Designing a minibinder for a TetR-type protein

The starting design is a 64-residue helical minibinder that rests its first two helices against a helical face of its target, an HTH TetR-type domain-containing protein from Ktedonobacterales. All structures and outcomes here are computed, and none comes from a binding experiment.

Target sequence, possibly one domain of the protein: MLQTREDWIHAGLQALTASGVEGVKVETLAKELHISKGSFYHYWPDRATFLEALLADWEERGTRGVIDALEKIASPHERLQRLFEISFSSEKRLEAAIHHWANVDAAVAFRLSRVEEMRKAYITKLLCDMGRPFTQAREVARIYYLVYLGWVDWSQRNEYPPDELTDLYRSLLTYF

Starting binder sequence: MFSEKQKEFILEFAENALKKRPNPSLDEVLDGAVELAEIFAGGPLSEEEIKEFRKEAAEILESR

The predicted pose of the binder on its target:
Amino acid sequence: MLQTREDWIHAGLQALTASGVEGVKVETLAKELHISKGSFYHYWPDRATFLEALLADWEERGTRGVIDALEKIASPHERLQRLFEISFSSEKRLEAAIHHWANVDAAVAFRLSRVEEMRKAYITKLLCDMGRPFTQAREVARIYYLVYLGWVDWSQRNEYPPDELTDLYRSLLTYF
Amino acid sequence: MFSEKQKEFILEFAENALKKRPNPSLDEVLDGAVELAEIFAGGPLSEEEIKEFRKEAAEILESR
């Protein structure tokens, strides 16, 4: 019985989140999925190629997938509100794990830098669509992203009650 | 297509994305810039739009 490629990816991302890159082990994941290692090698020749697929999935779902979903919303103001909900309402353990991995792996650092610029470019576009001049939109997007990075780091050590997070959204909307 | 200011900002984002690589090639910068241009356009660009954007972006980079 073959496990789907996506099941391996999800298990790998969970292991990355829980234990970092060193915790992503094919035998451990096979046991968790209740299957043989043979089904892994149907999809990937080695662990390094699997790790690359985890990064690709993280980038696709967390960046391009988000942009594509937001662009289906007609109102730029609703897009911004939805972006805040995505950025600040969900647990960021995977994001933080990717950041830690980038600290010790130059290829991951390069990929993270590219993703960060894509995200800032999209926030800039969204603010321009709301009527801001390009120069202002660019600077506000930079501030947004620094707040997001602070939240990714801070939320690893702190819980944020749901009603306080709603107040954070309201405050942020007055600036963006 | 894009205004001159938009092209300059797209190129700035593309160059920032490569700041961790020493001496990125022109093609590396332009490949990233096309990707970002598609974000600014809200969708994929045609093959002809990509060719024109790459030419215009290269001219800007060469003028610096």

On binder helix 1, Phe9 lies against target Phe134 and Arg138, and Phe13 against Lys120, Ala121 and Arg138. On helix 2, Leu36 and Ile39 cover target Met118, while Phe40 reaches Ala121, Thr124, Lys125 and Phe134. Binder Glu12 and Glu35 form salt bridges with target Arg138 and Arg64, respectively. Each mutant is made from, and compared with, the best design so far, called the reference. All replacements are in the binder.

Problem: What do Phe9→Trp, Phe13→Ile, Ala17→Ser and Phe40→Met do together? The original phenylalanines cover the target from Lys120 to Arg138, and Ala17 meets target Arg114 and Glu117.

Solution: Predicted affinity falls, and the starting design remains the reference. The mutant has no reliable modelled placement on the target. Reshaping so much of the aromatic surface may spoil the fit, but no single replacement can be blamed.

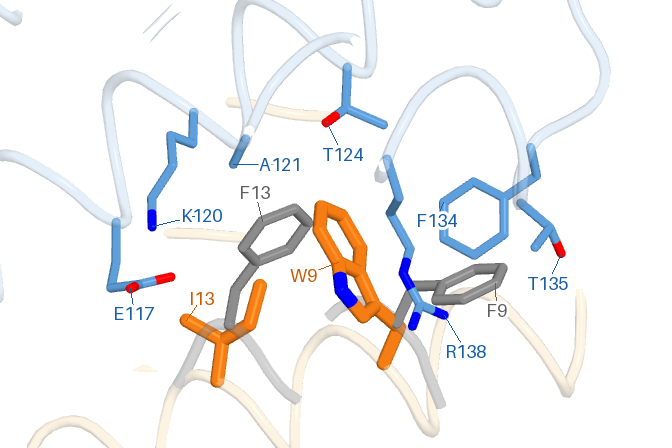
Phe9→Trp and Phe13→Ile near target Ala121, Phe134 and Arg138, with old side chains gray, new ones orange and target residues blue. Each close-up shows one of several predicted models, with close polar atoms joined by dashes; some don't hold up in repeat predictions, and the text doesn't count them.

Problem: How does the binder fare with Phe9→Arg, Ala17→Val, Arg21→Met and Gly42→Arg? Phe9 and Ala17 sit as before. In the loops, Arg21 rests on target Phe110, and Gly42 grazes target Glu71 and Lys125.

Solution: The combination is predicted to be damaging and is dropped. Its position on the target is too uncertain for contacts to be read, so the cause stays open.

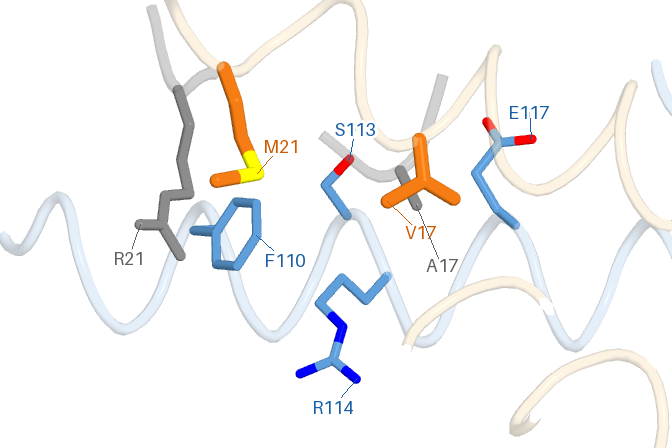
Ala17→Val and Arg21→Met near target Phe110, Arg114 and Glu117.

Problem: Glu12, on helix 1, pairs its charge with target Arg138. What follows from Glu12→Met?

Solution: The replacement is predicted to be tolerated, with no real gain, and the reference stands. Met12 lies along Arg138, so nonpolar contact with the arginine's long side chain may make up for the lost salt bridge.

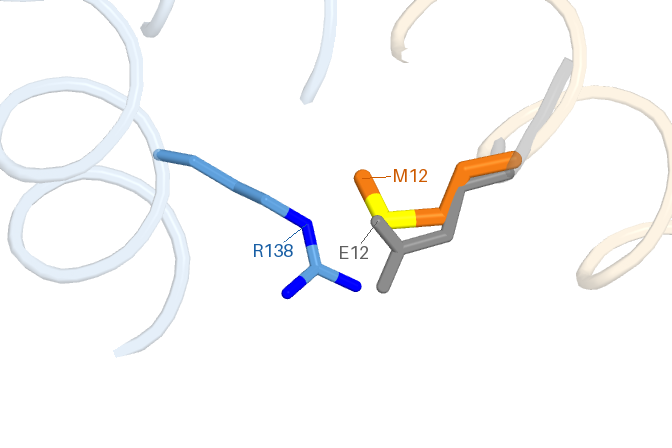
Glu12→Met beside target Arg138.

Problem: Leu18, near the end of helix 1, touches target Phe110. Does Leu18→Phe make a difference?

Solution: Predicted affinity is essentially unchanged, so leucine stays. Phe18 meets the same target ring and finds no new partner, which suggests that either hydrophobic side chain serves here.

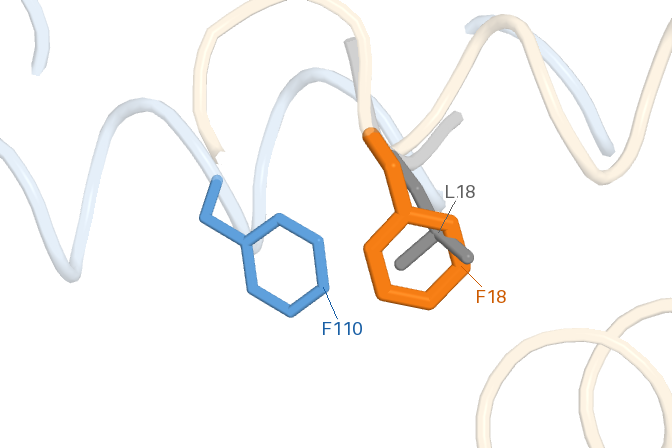
Leu18→Phe beside target Phe110.

Problem: Leu36, on helix 2, rests against target Met118. What is the effect of Leu36→Ile?

Solution: Predicted affinity rises sharply, and this mutant becomes the reference. Ile36 keeps Met118 and adds target Ala121, which binder Ile39 now reaches too. Isoleucine has the same size as leucine but branches closer to the backbone, a shape that probably seats helix 2 more snugly on this nonpolar patch.

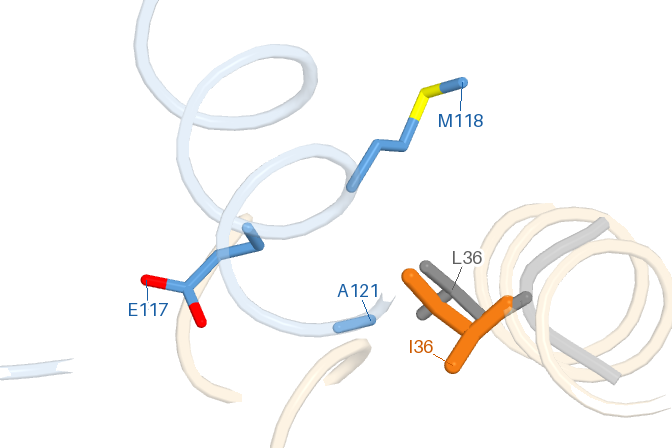
Leu36→Ile near target Glu117, Met118 and Ala121.

Problem: With Ile36 in place, what does Leu18→Lys do to a position whose leucine contacts target Phe110?

Solution: It is predicted to destabilize the complex and is set aside. Lys18 still reaches Phe110. Since leucine and phenylalanine behave alike, the likely cost is putting a positive charge in a spot suited to hydrophobic groups, not far from target Arg114.

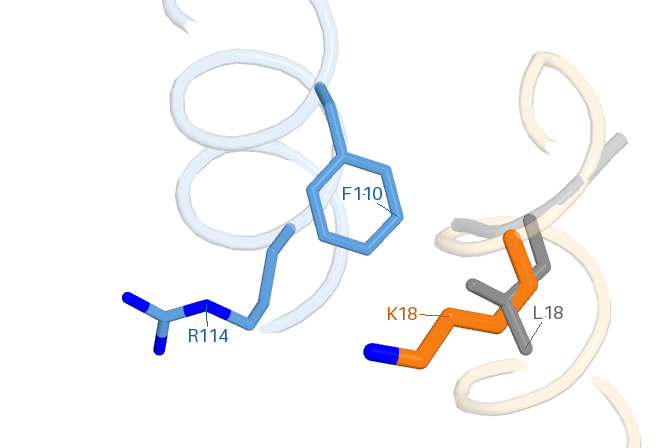
Leu18→Lys near target Phe110 and Arg114.

Problem: Lys5, early in helix 1, only brushes target Thr135. What happens when Lys5→Glu reverses its charge?

Solution: The replacement is predicted to be advantageous and is carried forward. Glu5 lies against target Phe134, and the binder shifts. Phe9 gains target Lys120 and Ala121, while Phe13 leaves them for Arg114, and Asn16 loses target Glu117. No salt bridge appears at position 5, so the benefit may come from removing a lysine near a positively charged surface, or from the new seating.

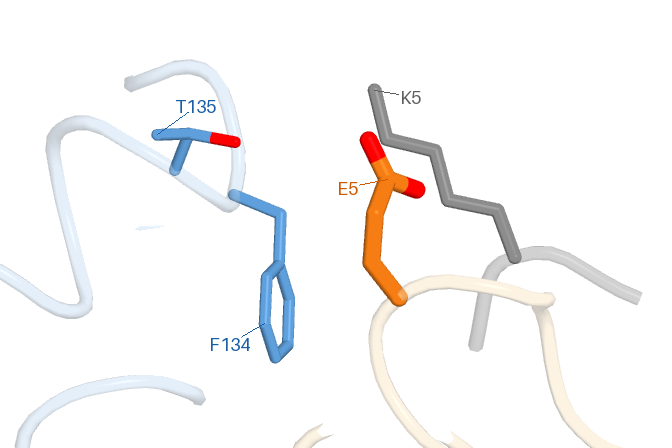
Lys5→Glu near target Phe134 and Thr135.

Problem: Glu12 still forms its salt bridge with target Arg138. How does Glu12→Arg compare?

Solution: Predicted affinity falls, so Glu12 is retained. Arg12 puts a positive charge next to Arg138, and the binder moves, with Phe13 taking target Lys120 and Ala121 back from Phe9. Because uncharged methionine is tolerated, repulsion is a likelier cause than the missing salt bridge.

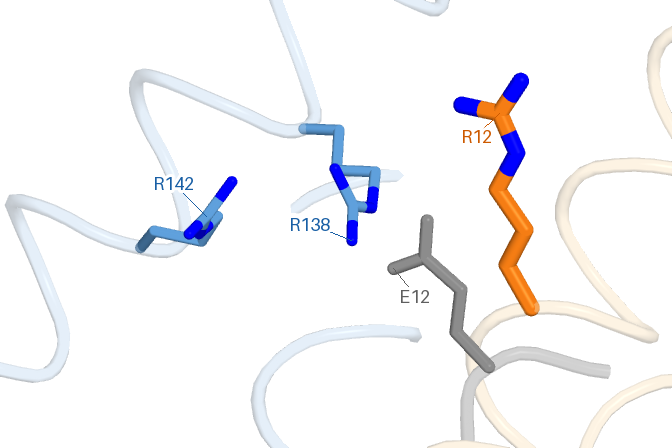
Glu12→Arg near target Arg138 and Arg142.

Problem: Phe9 now spans target Lys120, Ala121, Phe134 and Arg138. What does Phe9→Arg do on its own?

Solution: The change is predicted to be roughly neutral, and the reference keeps Phe9. Arg9 holds only Phe134, and binder Glu5 and Gln6 lose that residue. The binder shifts so that Phe13 leaves target Arg114 and covers Lys120, Ala121 and Phe134, perhaps compensating for the missing ring.

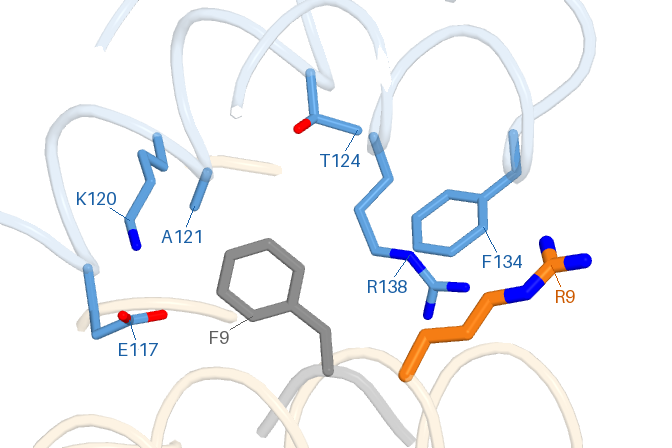
Phe9→Arg near target Lys120, Ala121, Phe134 and Arg138.

Problem: In the reference, Phe40 of helix 2 contacts target Ala121 and Phe134. What comes of adding a hydroxyl through Phe40→Tyr?

Solution: The mutant is predicted to bind more weakly and is not kept. Tyr40 retains those partners and adds target Thr124. Binder Glu5 gains a hydrogen bond to target Thr135, while Phe9 loses Lys120. These contacts do not clearly explain the decline, though the hydroxyl may be costly to bury without a partner.

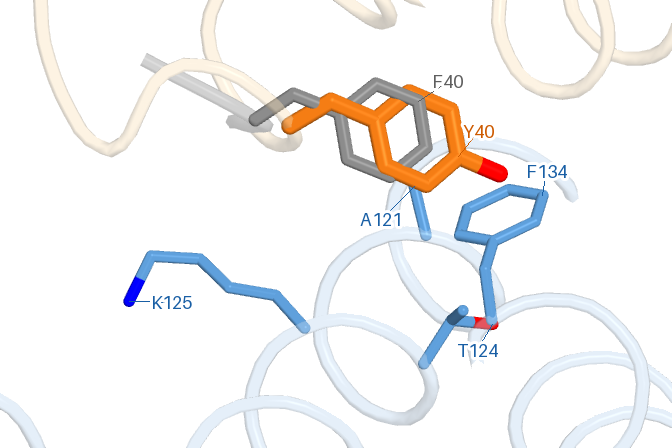
Phe40→Tyr near target Ala121, Thr124 and Phe134.

Problem: What is the joint effect of Glu12→Asp, Lys20→Arg, Glu35→Asp and Glu47→Asp, all of which preserve charge? Glu12 pairs with target Arg138, and Lys20, in the loop, skims target Phe110 and Ser113. Glu35 bridges to target Arg64 and Arg114 and touches Met118, but lies near the like charge of Glu59. Glu47, on helix 3, has no lasting target contact.

Solution: Together they are predicted to stabilize the complex, and all four enter the reference. Arg20 lies on Phe110 and hydrogen-bonds to Ser113, as suits its flat, donor-rich tip. Asp12 keeps its salt bridge. Asp35 keeps Arg114 and Met118, gives up Arg64 and remains near Glu59, while Asp47 stays clear of the target. The new loop contacts are a plausible source of the gain, but no replacement is tested separately.

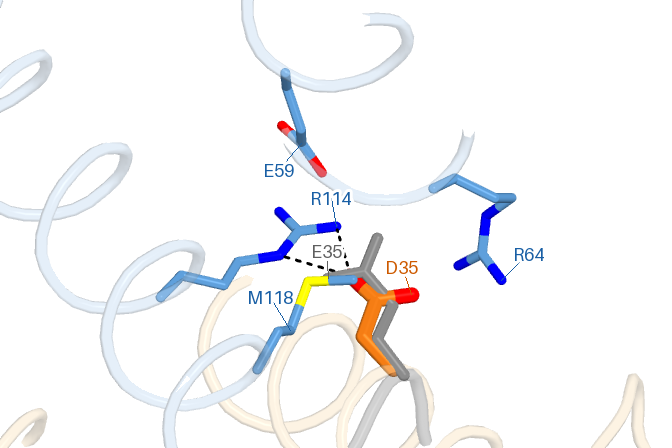
Glu35→Asp among target Glu59, Arg64, Arg114 and Met118.

Problem: Gly32, on helix 2, makes only glancing contact with target Arg114. What results from Gly32→Tyr?

Solution: Predicted affinity falls steeply, and glycine stays. Tyr32 does lie against Arg114, but the binder is displaced. Phe13 moves off target Phe110 toward Lys120, Ala121 and Arg138, and Phe9 loses Lys120 and Ala121. The ring probably takes up room that the reference arrangement needs.

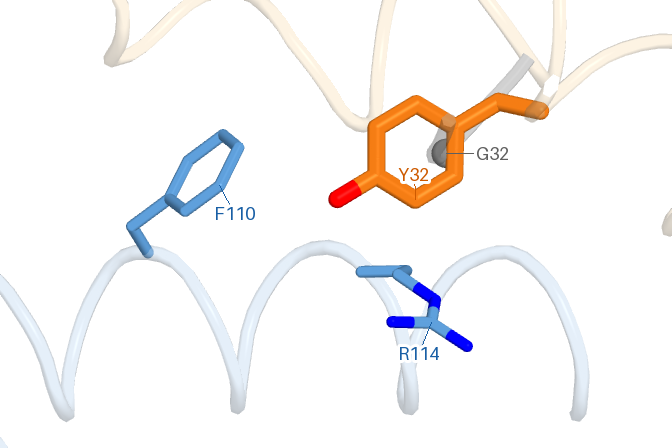
Gly32→Tyr near target Phe110 and Arg114.

Problem: Glu5 sits against target Phe134. What happens when Glu5→Ala shortens it and removes its charge?

Solution: This is predicted to be tolerated, leaving the reference as it is. Ala5 still touches Phe134. The earlier gain at this position therefore seems to owe more to losing lysine than to acquiring a negative charge.

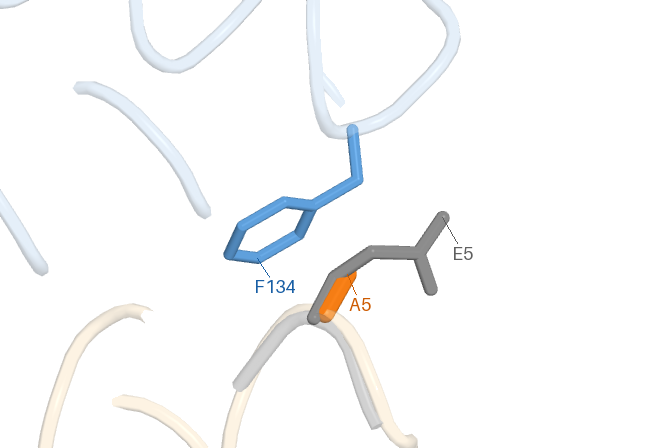
Glu5→Ala beside target Phe134.

Problem: Ala17, on helix 1, now faces target Phe110. How does the larger side chain of Ala17→Ile fare?

Solution: The replacement is predicted to be damaging, so alanine remains. Ile17 touches Phe110, but binder Phe13 and Arg20 both lose it. A small residue here probably lets its neighbors close around the target ring.

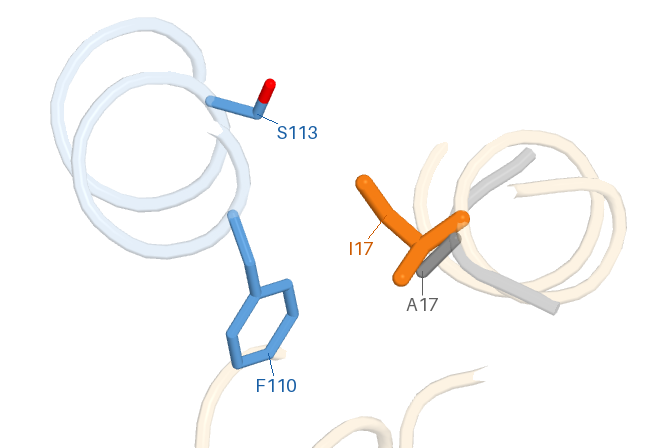
Ala17→Ile near target Phe110 and Ser113.

Problem: Ile36 lies against target Glu117 and Met118 in the current reference. What does Ile36→Trp bring?

Solution: It is predicted to destabilize the complex severely and is discarded. No dependable bound arrangement emerges. Given how much even the difference between leucine and isoleucine matters, this site is probably too closely fitted for tryptophan's double ring.

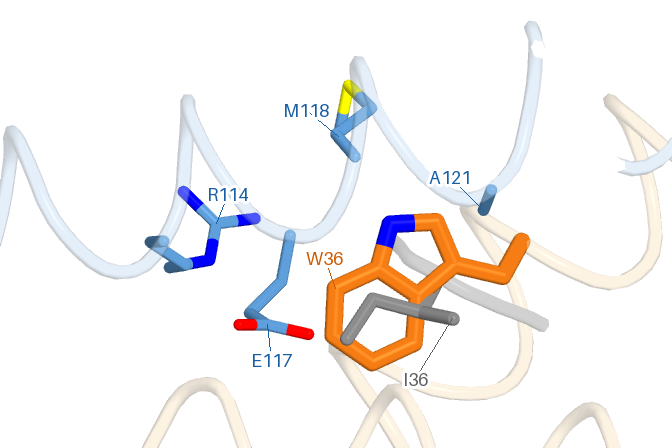
Ile36→Trp near target Glu117, Met118 and Ala121.

Problem: Phe9 contacts target Lys120, Ala121, Phe134 and Arg138. What is the outcome of Phe9→Glu?

Solution: Predicted affinity falls, and Phe9 stays. Glu9 forms salt bridges with target Arg138 and Arg142, but it leaves Lys120, Ala121 and Phe134 and approaches negatively charged Glu117. Binder Ile36 also loses target Met118. Repulsion and uncompensated loss of packing may outweigh the new bridges, whereas with arginine here Phe13 fills the vacated surface.

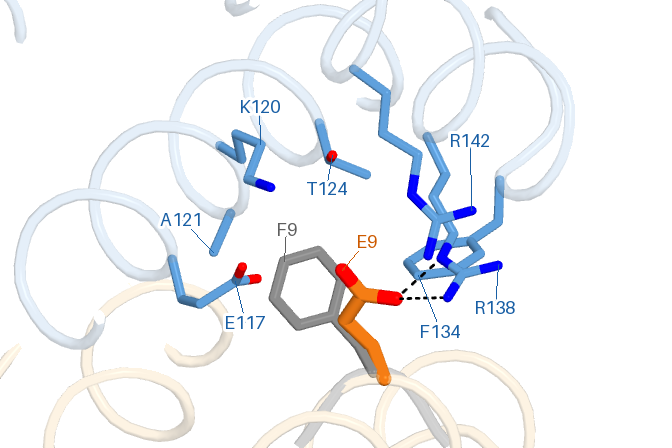
Phe9→Glu near target Glu117, Phe134, Arg138 and Arg142.

Problem: Phe13, in the middle of helix 1, contacts target Phe110, Arg114 and Glu117. What does Phe13→Leu do?

Solution: A large drop in affinity is predicted, and the reference is unchanged. Leu13 keeps Glu117 and gains Ala121, but misses Phe110 and Arg114. Binder Ala17 also loses Phe110, Phe9 loses Lys120, and the Asp12 salt bridge to Arg138 breaks. New contacts elsewhere, including a hydrogen bond from Glu5 to target Thr135, appear not to compensate. The ring's reach and flat face probably help hold helix 1 in place.

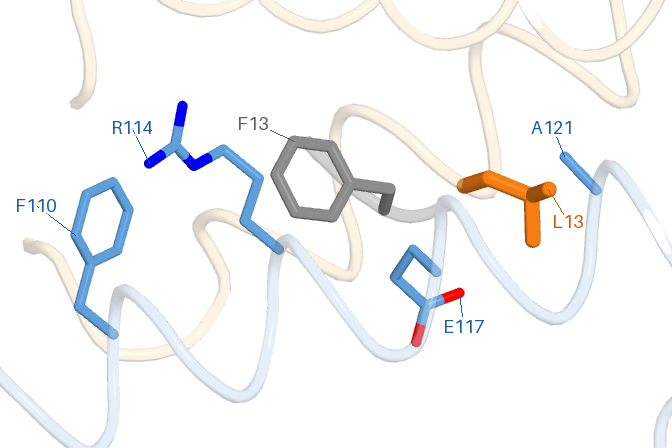
Phe13→Leu near target Phe110, Arg114, Glu117 and Ala121.

The best design overall carries Lys5→Glu, Glu12→Asp, Lys20→Arg, Glu35→Asp, Leu36→Ile and Glu47→Asp. It is predicted to bind far better than the starting design, and its interface is modelled with confidence.

Final binder sequence: MFSEEQKEFILDFAENALKRRPNPSLDEVLDGAVDIAEIFAGGPLSDEEIKEFRKEAAEILESR

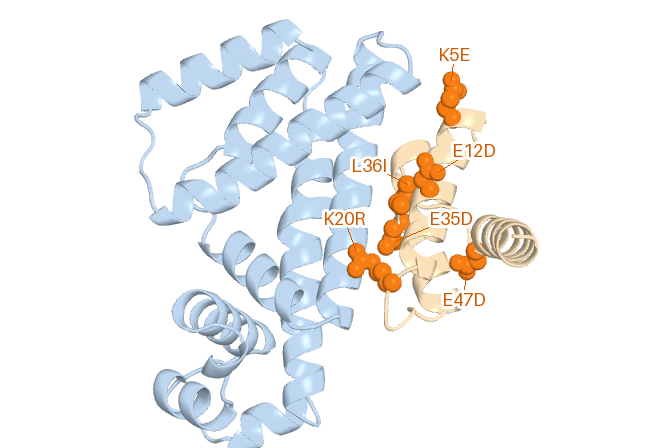
The final complex, with the target pale blue, the binder pale orange and side chains that differ from the start as orange spheres.

For this target, the predictions favor a closely fitted hydrophobic center. Binder position 36 does best with isoleucine against target Met118, joined by Ile39 over Met118, Ala121 and Tyr122. Phenylalanine is preferred at binder position 13, against target Phe110 and Arg114, and at 40, against Ala121 and Phe134. Binder Phe9 covers the surface between target Lys120 and Arg138, though arginine is tolerated there.

Around that center, the predictions favor small residues at binder positions 17 and 32, a hydrophobic one at 18, and glutamate or alanine at 5. Position 12 accepts an acid or methionine opposite target Arg138. Binder Arg20 at target Phe110 and Ser113, and Asp35 at Arg114, are supported only as part of a group.

The computed results argue against positive charge at binder positions 5, 12 and 18, glutamate at 9, leucine at 13, tyrosine at 40, and added bulk at 17, 32 or 36. A new contact or salt bridge seems worthwhile only when the surrounding fit survives it.